Q: The target is a CoA-binding protein from Acidimicrobiales, possibly a single domain of it: MNTFGKFPGGRDVPDIATIERFLAEPHIGFIGASRNPREFANGVYRHLRDDGRILHPVHPEADEIEADPCVATVADLPDTVRAVLVMLDAERARDVVDQCIDRGIDIIWLHRGAGAGAVSPDAIAACRAAGVAVVDGACPMMFAEPVGWFHRVHRRLAGRRFVPVPN

The starting minibinder is: DEEEEEEDAKNLKKLVKVLEEDDADFEGSDDSYDVIEELSEDEGDDEDFFIQSILYTFDAYGGLEELLELLKEVA

Predicted starting complex, target first:
Amino acid sequence: MNTFGKFPGGRDVPDIATIERFLAEPHIGFIGASRNPREFANGVYRHLRDDGRILHPVHPEADEIEADPCVATVADLPDTVRAVLVMLDAERARDVVDQCIDRGIDIIWLHRGAGAGAVSPDAIAACRAAGVAVVDGACPMMFAEPVGWFHRVHRRLAGRRFVPVPN
Amino acid sequence: DEEEEEEDAKNLKKLVKVLEEDDADFEGSDDSYDVIEELSEDEGDDEDFFIQSILYTFDAYGGLEELLELLKEVA
Repeated sequence: MNTFGKFPGGRDVPDIATIERFLAEPHIGFIGASRNPREFANGVYRHLRDDGRILHPVHPEADEIEADPCVATVADLPDTVRAVLVMLDAERARDVVDQCIDRGIDIIWLHRGAGAGAVSPDAIAACRAAGVAVVDGACPMMFAEPVGWFHRVHRRLAGRRFVPVPN
Repeated sequence: DEEEEEEDAKNLKKLVKVLEEDDADFEGSDDSYDVIEELSEDEGDDEDFFIQSILYTFDAYGGLEELLELLKEVA
């Protein structure tokens, strides 16, 4: 019977409206997918693309990610890209967020990194100071339709840390 | 909805059994592999991505024991 509450040292739970706003974007910059299609981030990439979105991978060394042309930096993203998904550990997320802010990105999804507490408070604060909407943590697979049973379960688990669990 | 949550809980219990029996390495018996295949079909993913989703979730929560504690809170 636990009600939703704040966790010690944690972040505010991401707003569902912000999540839905991000997922409605037709063009998404994608940071963290690799040339290895078996990586989890690459599966997220394909999931978002399969629903009709146009994804723009960013990778400092790759020419292609998931057969899509890749740009080397956020600054090189086309003007149509207003949303960026970041699937990097917290240590690397701040520099990417700064690049997104400089590029004029309107909304950023910061995927939770490895382990508990892998949240980047500095990156979140930078987004808020610049007026950029931010999704803090949460996995896109928990919200991007179609949502499978495992990710529905994960969404309920994560509600103790990221989104409200209804009473 | 409630029916969906009950079906998800049944799938979760099957997954937890497989993980406890196979030590989360997915090298288990033919029976365990068949359960994983069935669960991945219910998820709507190919088996590789389904397994990667579970392994990534282990990594994100600090390992099998921590994930199992969280899963028991839902079940």

A: All structures and binding outcomes here are model predictions, and none is an experimental measurement.

Q: In the binder, S53 rests against target F150, and T57 against target F150 and H154. What do S53A and T57K do?

A: The variant is less likely to bind, by the model. A53 meets target F40 instead, while K57 keeps the old partners. A charged lysine may suit this aromatic surface poorly.

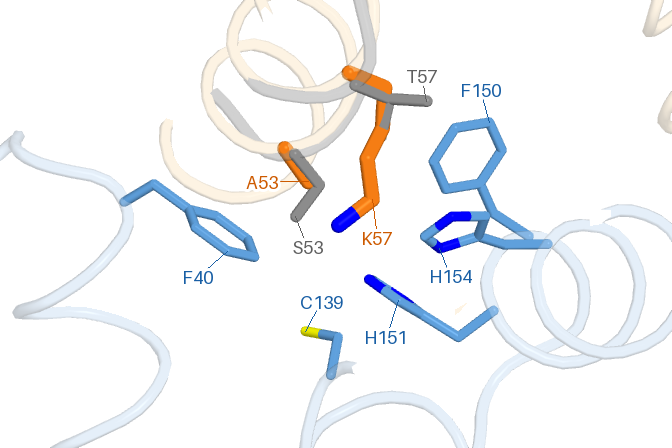
T57K and S53A near target F40, F150 and H154, with old side chains gray, new ones orange and target residues blue. These views use one predicted model apiece and draw its polar contacts as dashes; the description keeps to bonds found in a majority of the models.

Q: What about D8E with Y61Q? Binder D8 touches target W149 and forms a salt bridge with R152; Y61 contacts and hydrogen-bonds to target H154.

A: The predicted effect is strongly negative. No reliable complex emerges, so the longer acid and the lost ring cannot be judged separately.

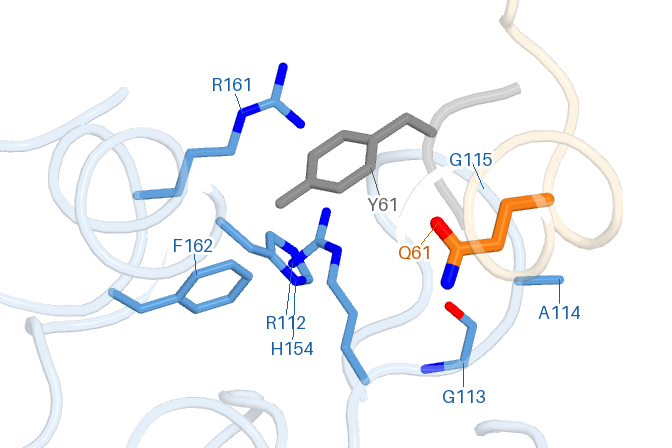
Y61Q, overlaid on the parent pose, near target H154 and R161.

Q: Next come N11Q, E43R and L71A. N11 touches target W149, and L71 grazes V153 and L157. E43 lies against target G148 and F150, hydrogen-bonding to H151 and the W149 and F150 backbone.

A: The model makes binding less likely. Q11 still meets W149, but R43 and A71 hold no stable contact, and binder D59 and Y61 lose hydrogen bonds. Arginine probably fails to replace glutamate as an acceptor for backbone NH groups.

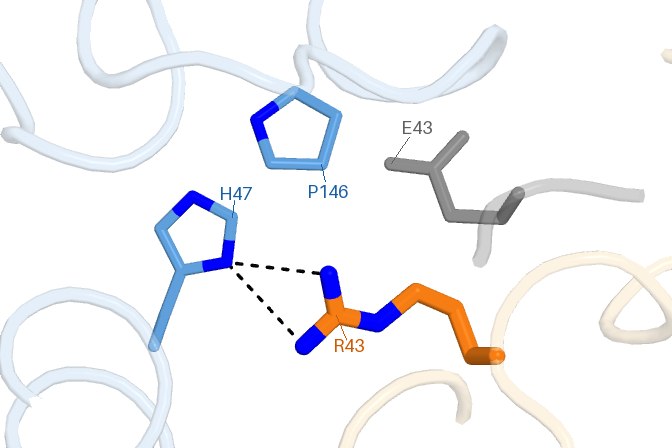
E43R near target H47 and P146, with the old binder overlaid on the new pose.

Q: And D8Q, N11L and E43N, changing the binder's contacts around target W149, R152 and H151?

A: The predicted effect is negative. L11 stays against W149 and N43 keeps the backbone bonds, but the H151 bond disappears. Q8 trades the R152 salt bridge for a hydrogen bond to target R156. Losing these acids plausibly costs more than the amides return.

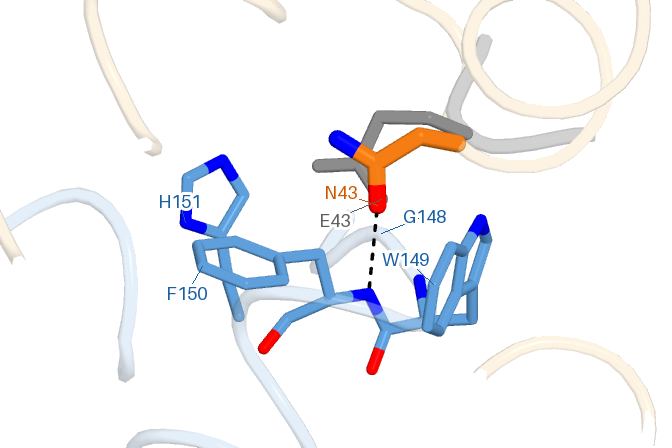
E43N beside target G148, W149, F150 and H151.

Q: Binder L39 contacts target W149, also through a backbone hydrogen bond. Q52 brushes target R38 and F40, and I54 meets F150. How do L39K, Q52R and I54H fare?

A: Binding becomes far less likely, by the model, with no dependable placement. Polar groups replacing hydrophobic ones beside the target's rings are a possible cause.

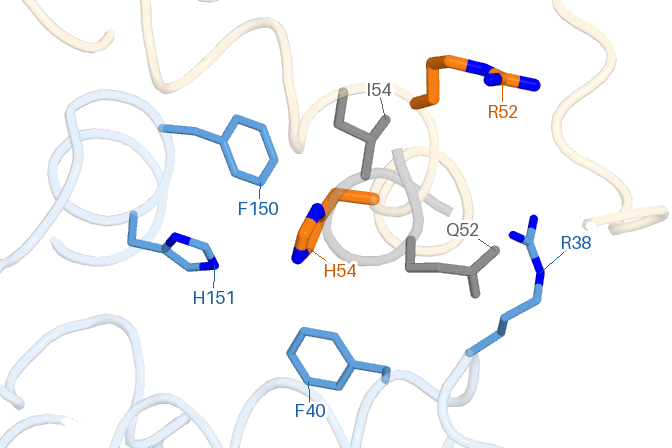
I54H and Q52R, overlaid on the parent pose, near target R38, F40 and F150.

Q: What follows from L15G, D59G and G62S? L15 touches target W149 and F150, D59 touches A114 and bonds backbone to backbone with G115, and G62 has no regular partner.

A: The predicted effect is sharply negative, and the binder's position becomes uncertain. Glycine removes side-chain packing and tends to destabilize helices; either could matter.

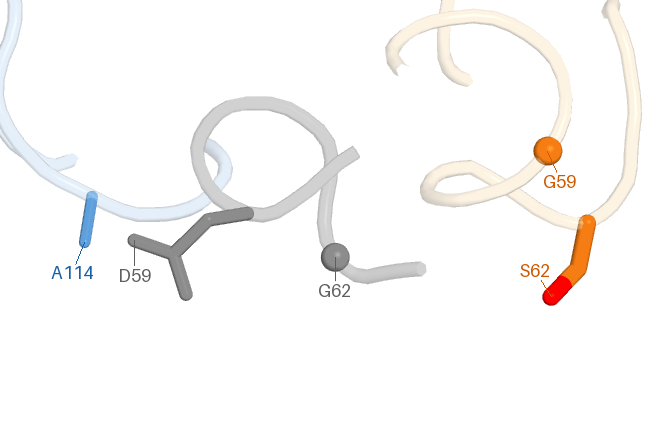
D59G and G62S, overlaid on the parent pose, near target A114.

Q: Consider F49M, F50L and L70R. F49 sits against target F40, G43 and M141, F50 against W149 and F150, and L70 against L157.

A: This variant is less likely to bind, by the model. M49 loses M141, L50 loses W149, and R70 only skims L157. Thinner hydrophobic coverage is a likely explanation.

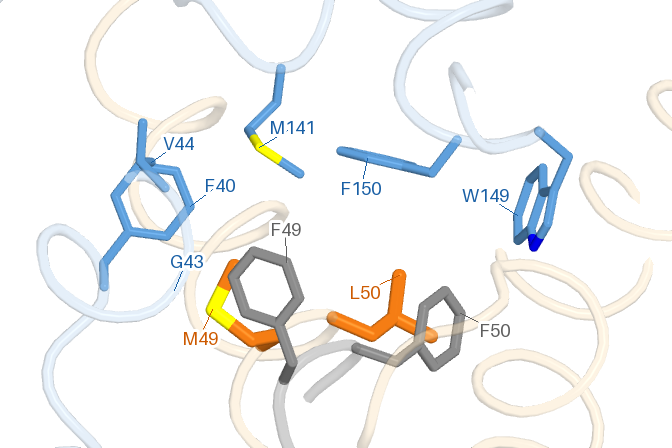
F49M and F50L among target F40, M141, W149 and F150.

Q: How about D42I, F49R and S53L? D42 grazes target W149, F49 occupies the F40 and M141 patch, and S53 meets F150.

A: The predicted effect is heavily negative, leaving no trustworthy pose. Arginine may bring charge into a nonpolar site, or leucine may crowd position 53.

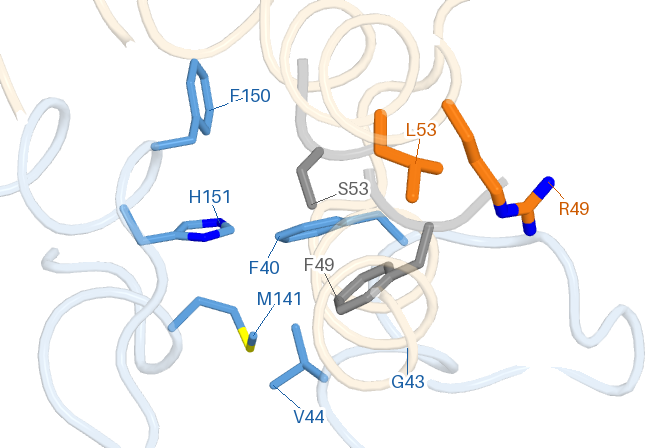
F49R and S53L, overlaid on the parent pose, near target F40, M141 and F150.

Q: What if N11V, at the contact with target W149, accompanies F49M, beside target F40 and M141?

A: The model finds binding much less likely and the complex uncertain. An earlier variant with M49 keeps a pose, so suspicion falls on valine, a poor helix former, or on the combination.

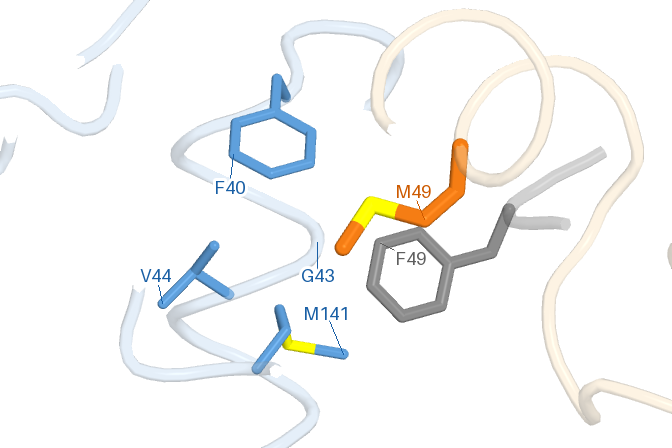
F49M beside target F40, G43, V44 and M141.

Q: Now F50I, D59E and V74I. F50 contacts target W149 and F150, D59 contacts A114 and G115, and V74 contacts L157.

A: Although these look conservative, the predicted effect is strongly negative. Without a reliable structure the cause stays open, though losing the ring at 50 is a candidate.

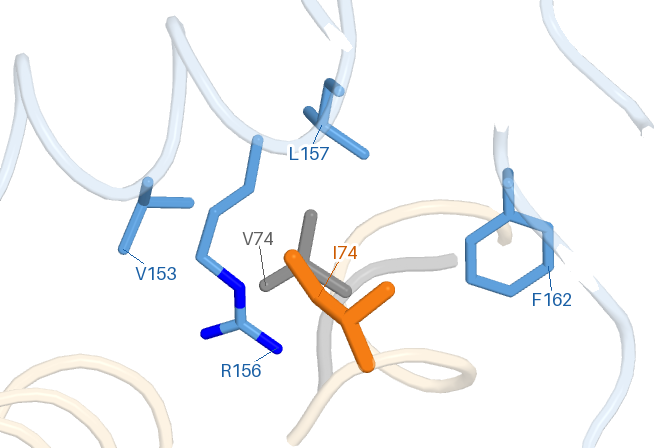
V74I near target V153, R156 and L157.

Q: What do E5T, D42W and F49W bring? E5 and D42 lightly touch target R156 and W149 respectively, and F49 lies against F40, G43 and M141.

A: The variant is far less likely to bind, by the model, and finds no convincing placement. The tryptophans may be too bulky.

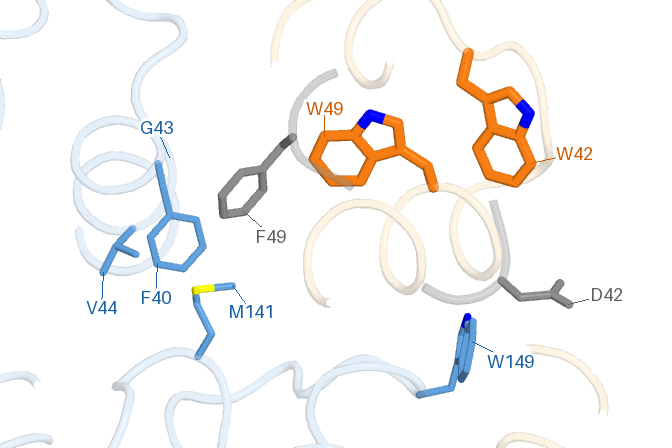
F49W and D42W, overlaid on the parent pose, near target F40, M141 and W149.

Q: Take D48E, T57V and A60E. D48 forms a salt bridge with target R38, T57 meets F150 and H154, and A60 brushes G115 and A116.

A: The predicted effect is positive, and this becomes the parent sequence. E48 keeps the bridge and adds packing against R38, while V57 keeps its partners. E60 reaches target F7 and hydrogen-bonds to H154, which binder Y61 releases. Longer acids and a less polar position 57 could each contribute.

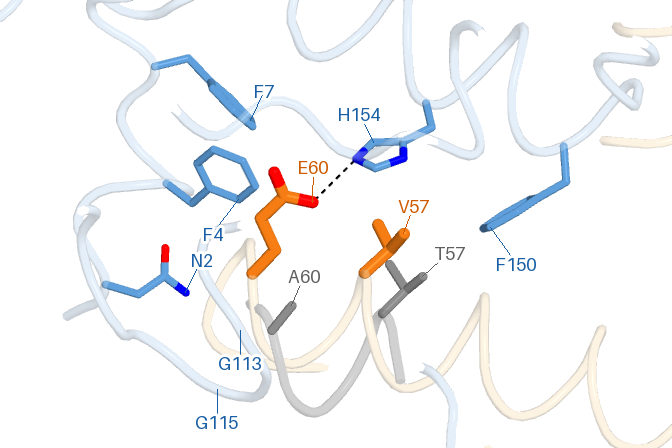
A60E and T57V near target F7, F150 and H154.

Q: And Y56E with V57T? Y56 contacts target F40, H111 and C139, hydrogen-bonding to H111; V57 rests on F150 and H154.

A: The predicted effect is about neutral, so the parent sequence stays. E56 retains only F40, and T57 keeps the same partners. Binder Q52 gains contact with F40 and a hydrogen bond to the target R38 backbone, perhaps offsetting the loss.

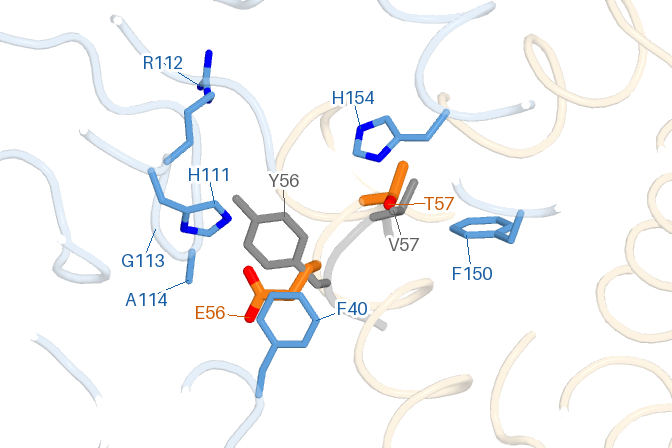
Y56E and V57T near target F40, H111, F150 and H154.

Q: What happens with L15A, D42M and E43Q? L15 touches target W149 and F150, D42 skims W149, and E43 bonds to the W149 and F150 backbone.

A: Binding is less likely, by the model. Q43 keeps those bonds and M42 remains marginal, but A15 loses lasting contact. The shorter side chain at 15 or the missing charge at 43 may be responsible.

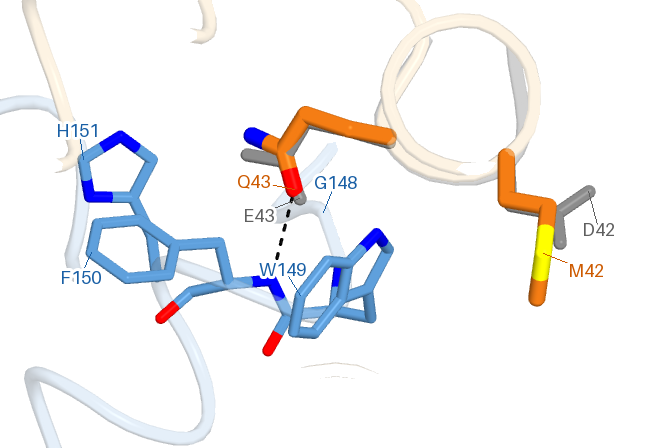
E43Q and D42M beside target G148, W149 and F150.

Q: Suppose Y56E, at the contact with target F40, H111 and C139, comes with V74L, at the contact with L157?

A: This variant is more likely to bind, by the model, and becomes the parent sequence. E56 again keeps only F40, and Q52 makes the same new contacts. L74 reaches target R156 as well as L157. Since Y56E with V57T is neutral, leucine's reach, retaining V57, or both may explain the difference.

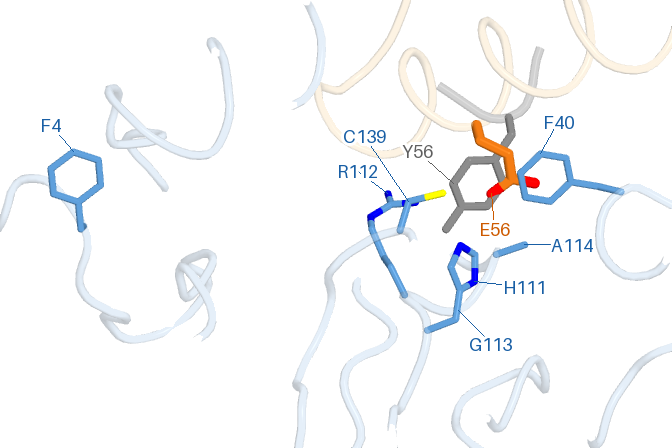
Y56E near target F40, H111 and C139.

Q: How do F49L and E73K fare? F49 now contacts target F40, G43, V44 and M141, while E73 has no stable partner.

A: The predicted effect is negative. L49 loses V44 and M141, and K73 makes no lasting contact. Leucine probably underfills the site, although the charge reversal could also matter.

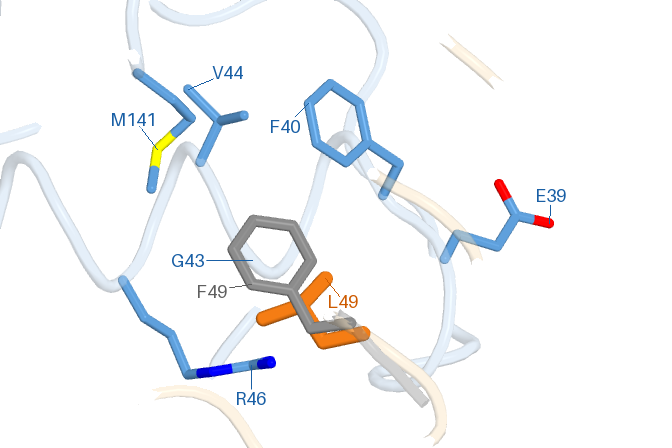
F49L beside target F40, G43, V44 and M141.

Q: What about L39I, E56S and E60L? L39 meets target W149 and E56 meets F40. E60 touches target R112, forms a salt bridge with R11 and hydrogen-bonds to H154.

A: By the model, binding is much less likely. I39 preserves its contacts, but S56 leaves F40. L60 touches target F7 and R112 without the salt bridge or hydrogen bond, suggesting that this basic region favors an acid.

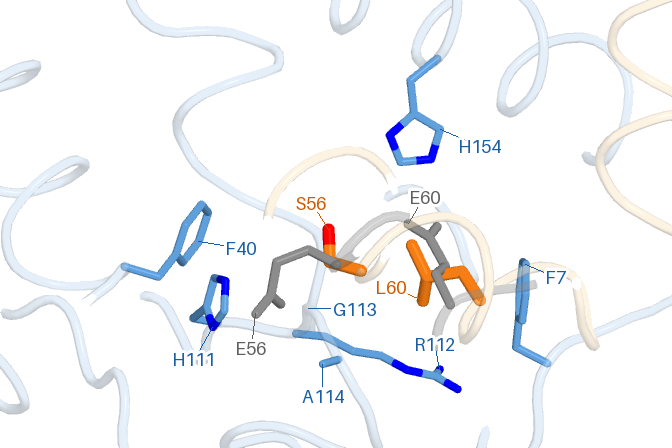
E60L and E56S near target F7, F40, R112 and H154.

Q: And D22A, D42A and D45S? D42 grazes target W149; the others have no consistent target contact.

A: The predicted effect is positive, and all are kept. Contacts at these positions are unchanged and do not explain it. Reduced repulsion within a very acidic binder is one possibility.

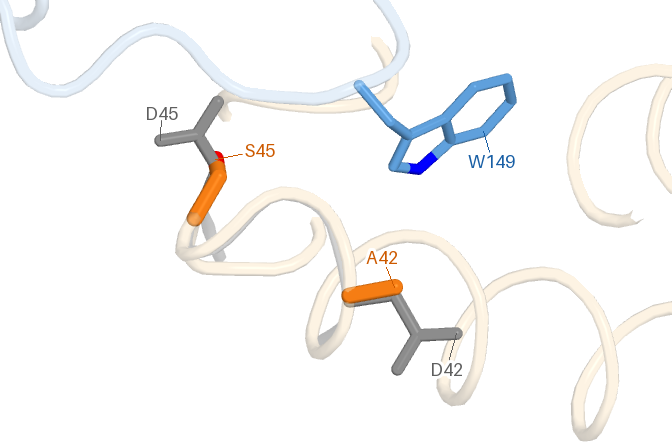
D42A and D45S near target W149.

Q: Which design comes out best overall?

A: This last variant, carrying D22A, D42A, D45S, D48E, Y56E, T57V, A60E and V74L. By the model, it is far more likely to bind than the start, with a confidently predicted interface: DEEEEEEDAKNLKKLVKVLEEADADFEGSDDSYDVIEELSEAEGSDEEFFIQSILEVFDEYGGLEELLELLKELA

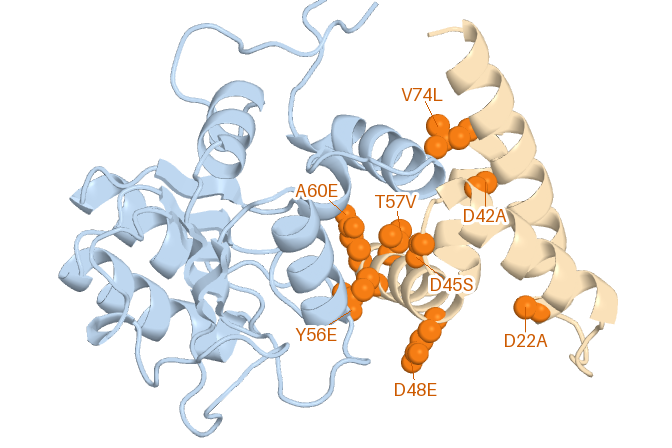
The final complex, with the target pale blue, the binder pale orange and changed side chains as orange spheres.

Q: What does this target want from a binder?

A: The predictions favor a hydrophobic center. Binder L15, L39, F50, I54 and V57, with small S53, cover target W149 and F150. Phenylalanine at 49 fits against target F40, G43, V44 and M141, and leucines at 70 and 74 cover target L157.

Around this, they favor well-placed acids: binder E4 and D8 for target R152, E48 for R38, and E60 for H154 and nearby arginines, finally R112 and R161. Binder E43 engages target H151 and the W149 and F150 backbone.

They argue against positive charges in the center, shrinking L15, replacing F49 or F50, and removing the acids at 43 and 60, while some peripheral acids appear dispensable. Because the replacements come in groups, each preference remains an inference.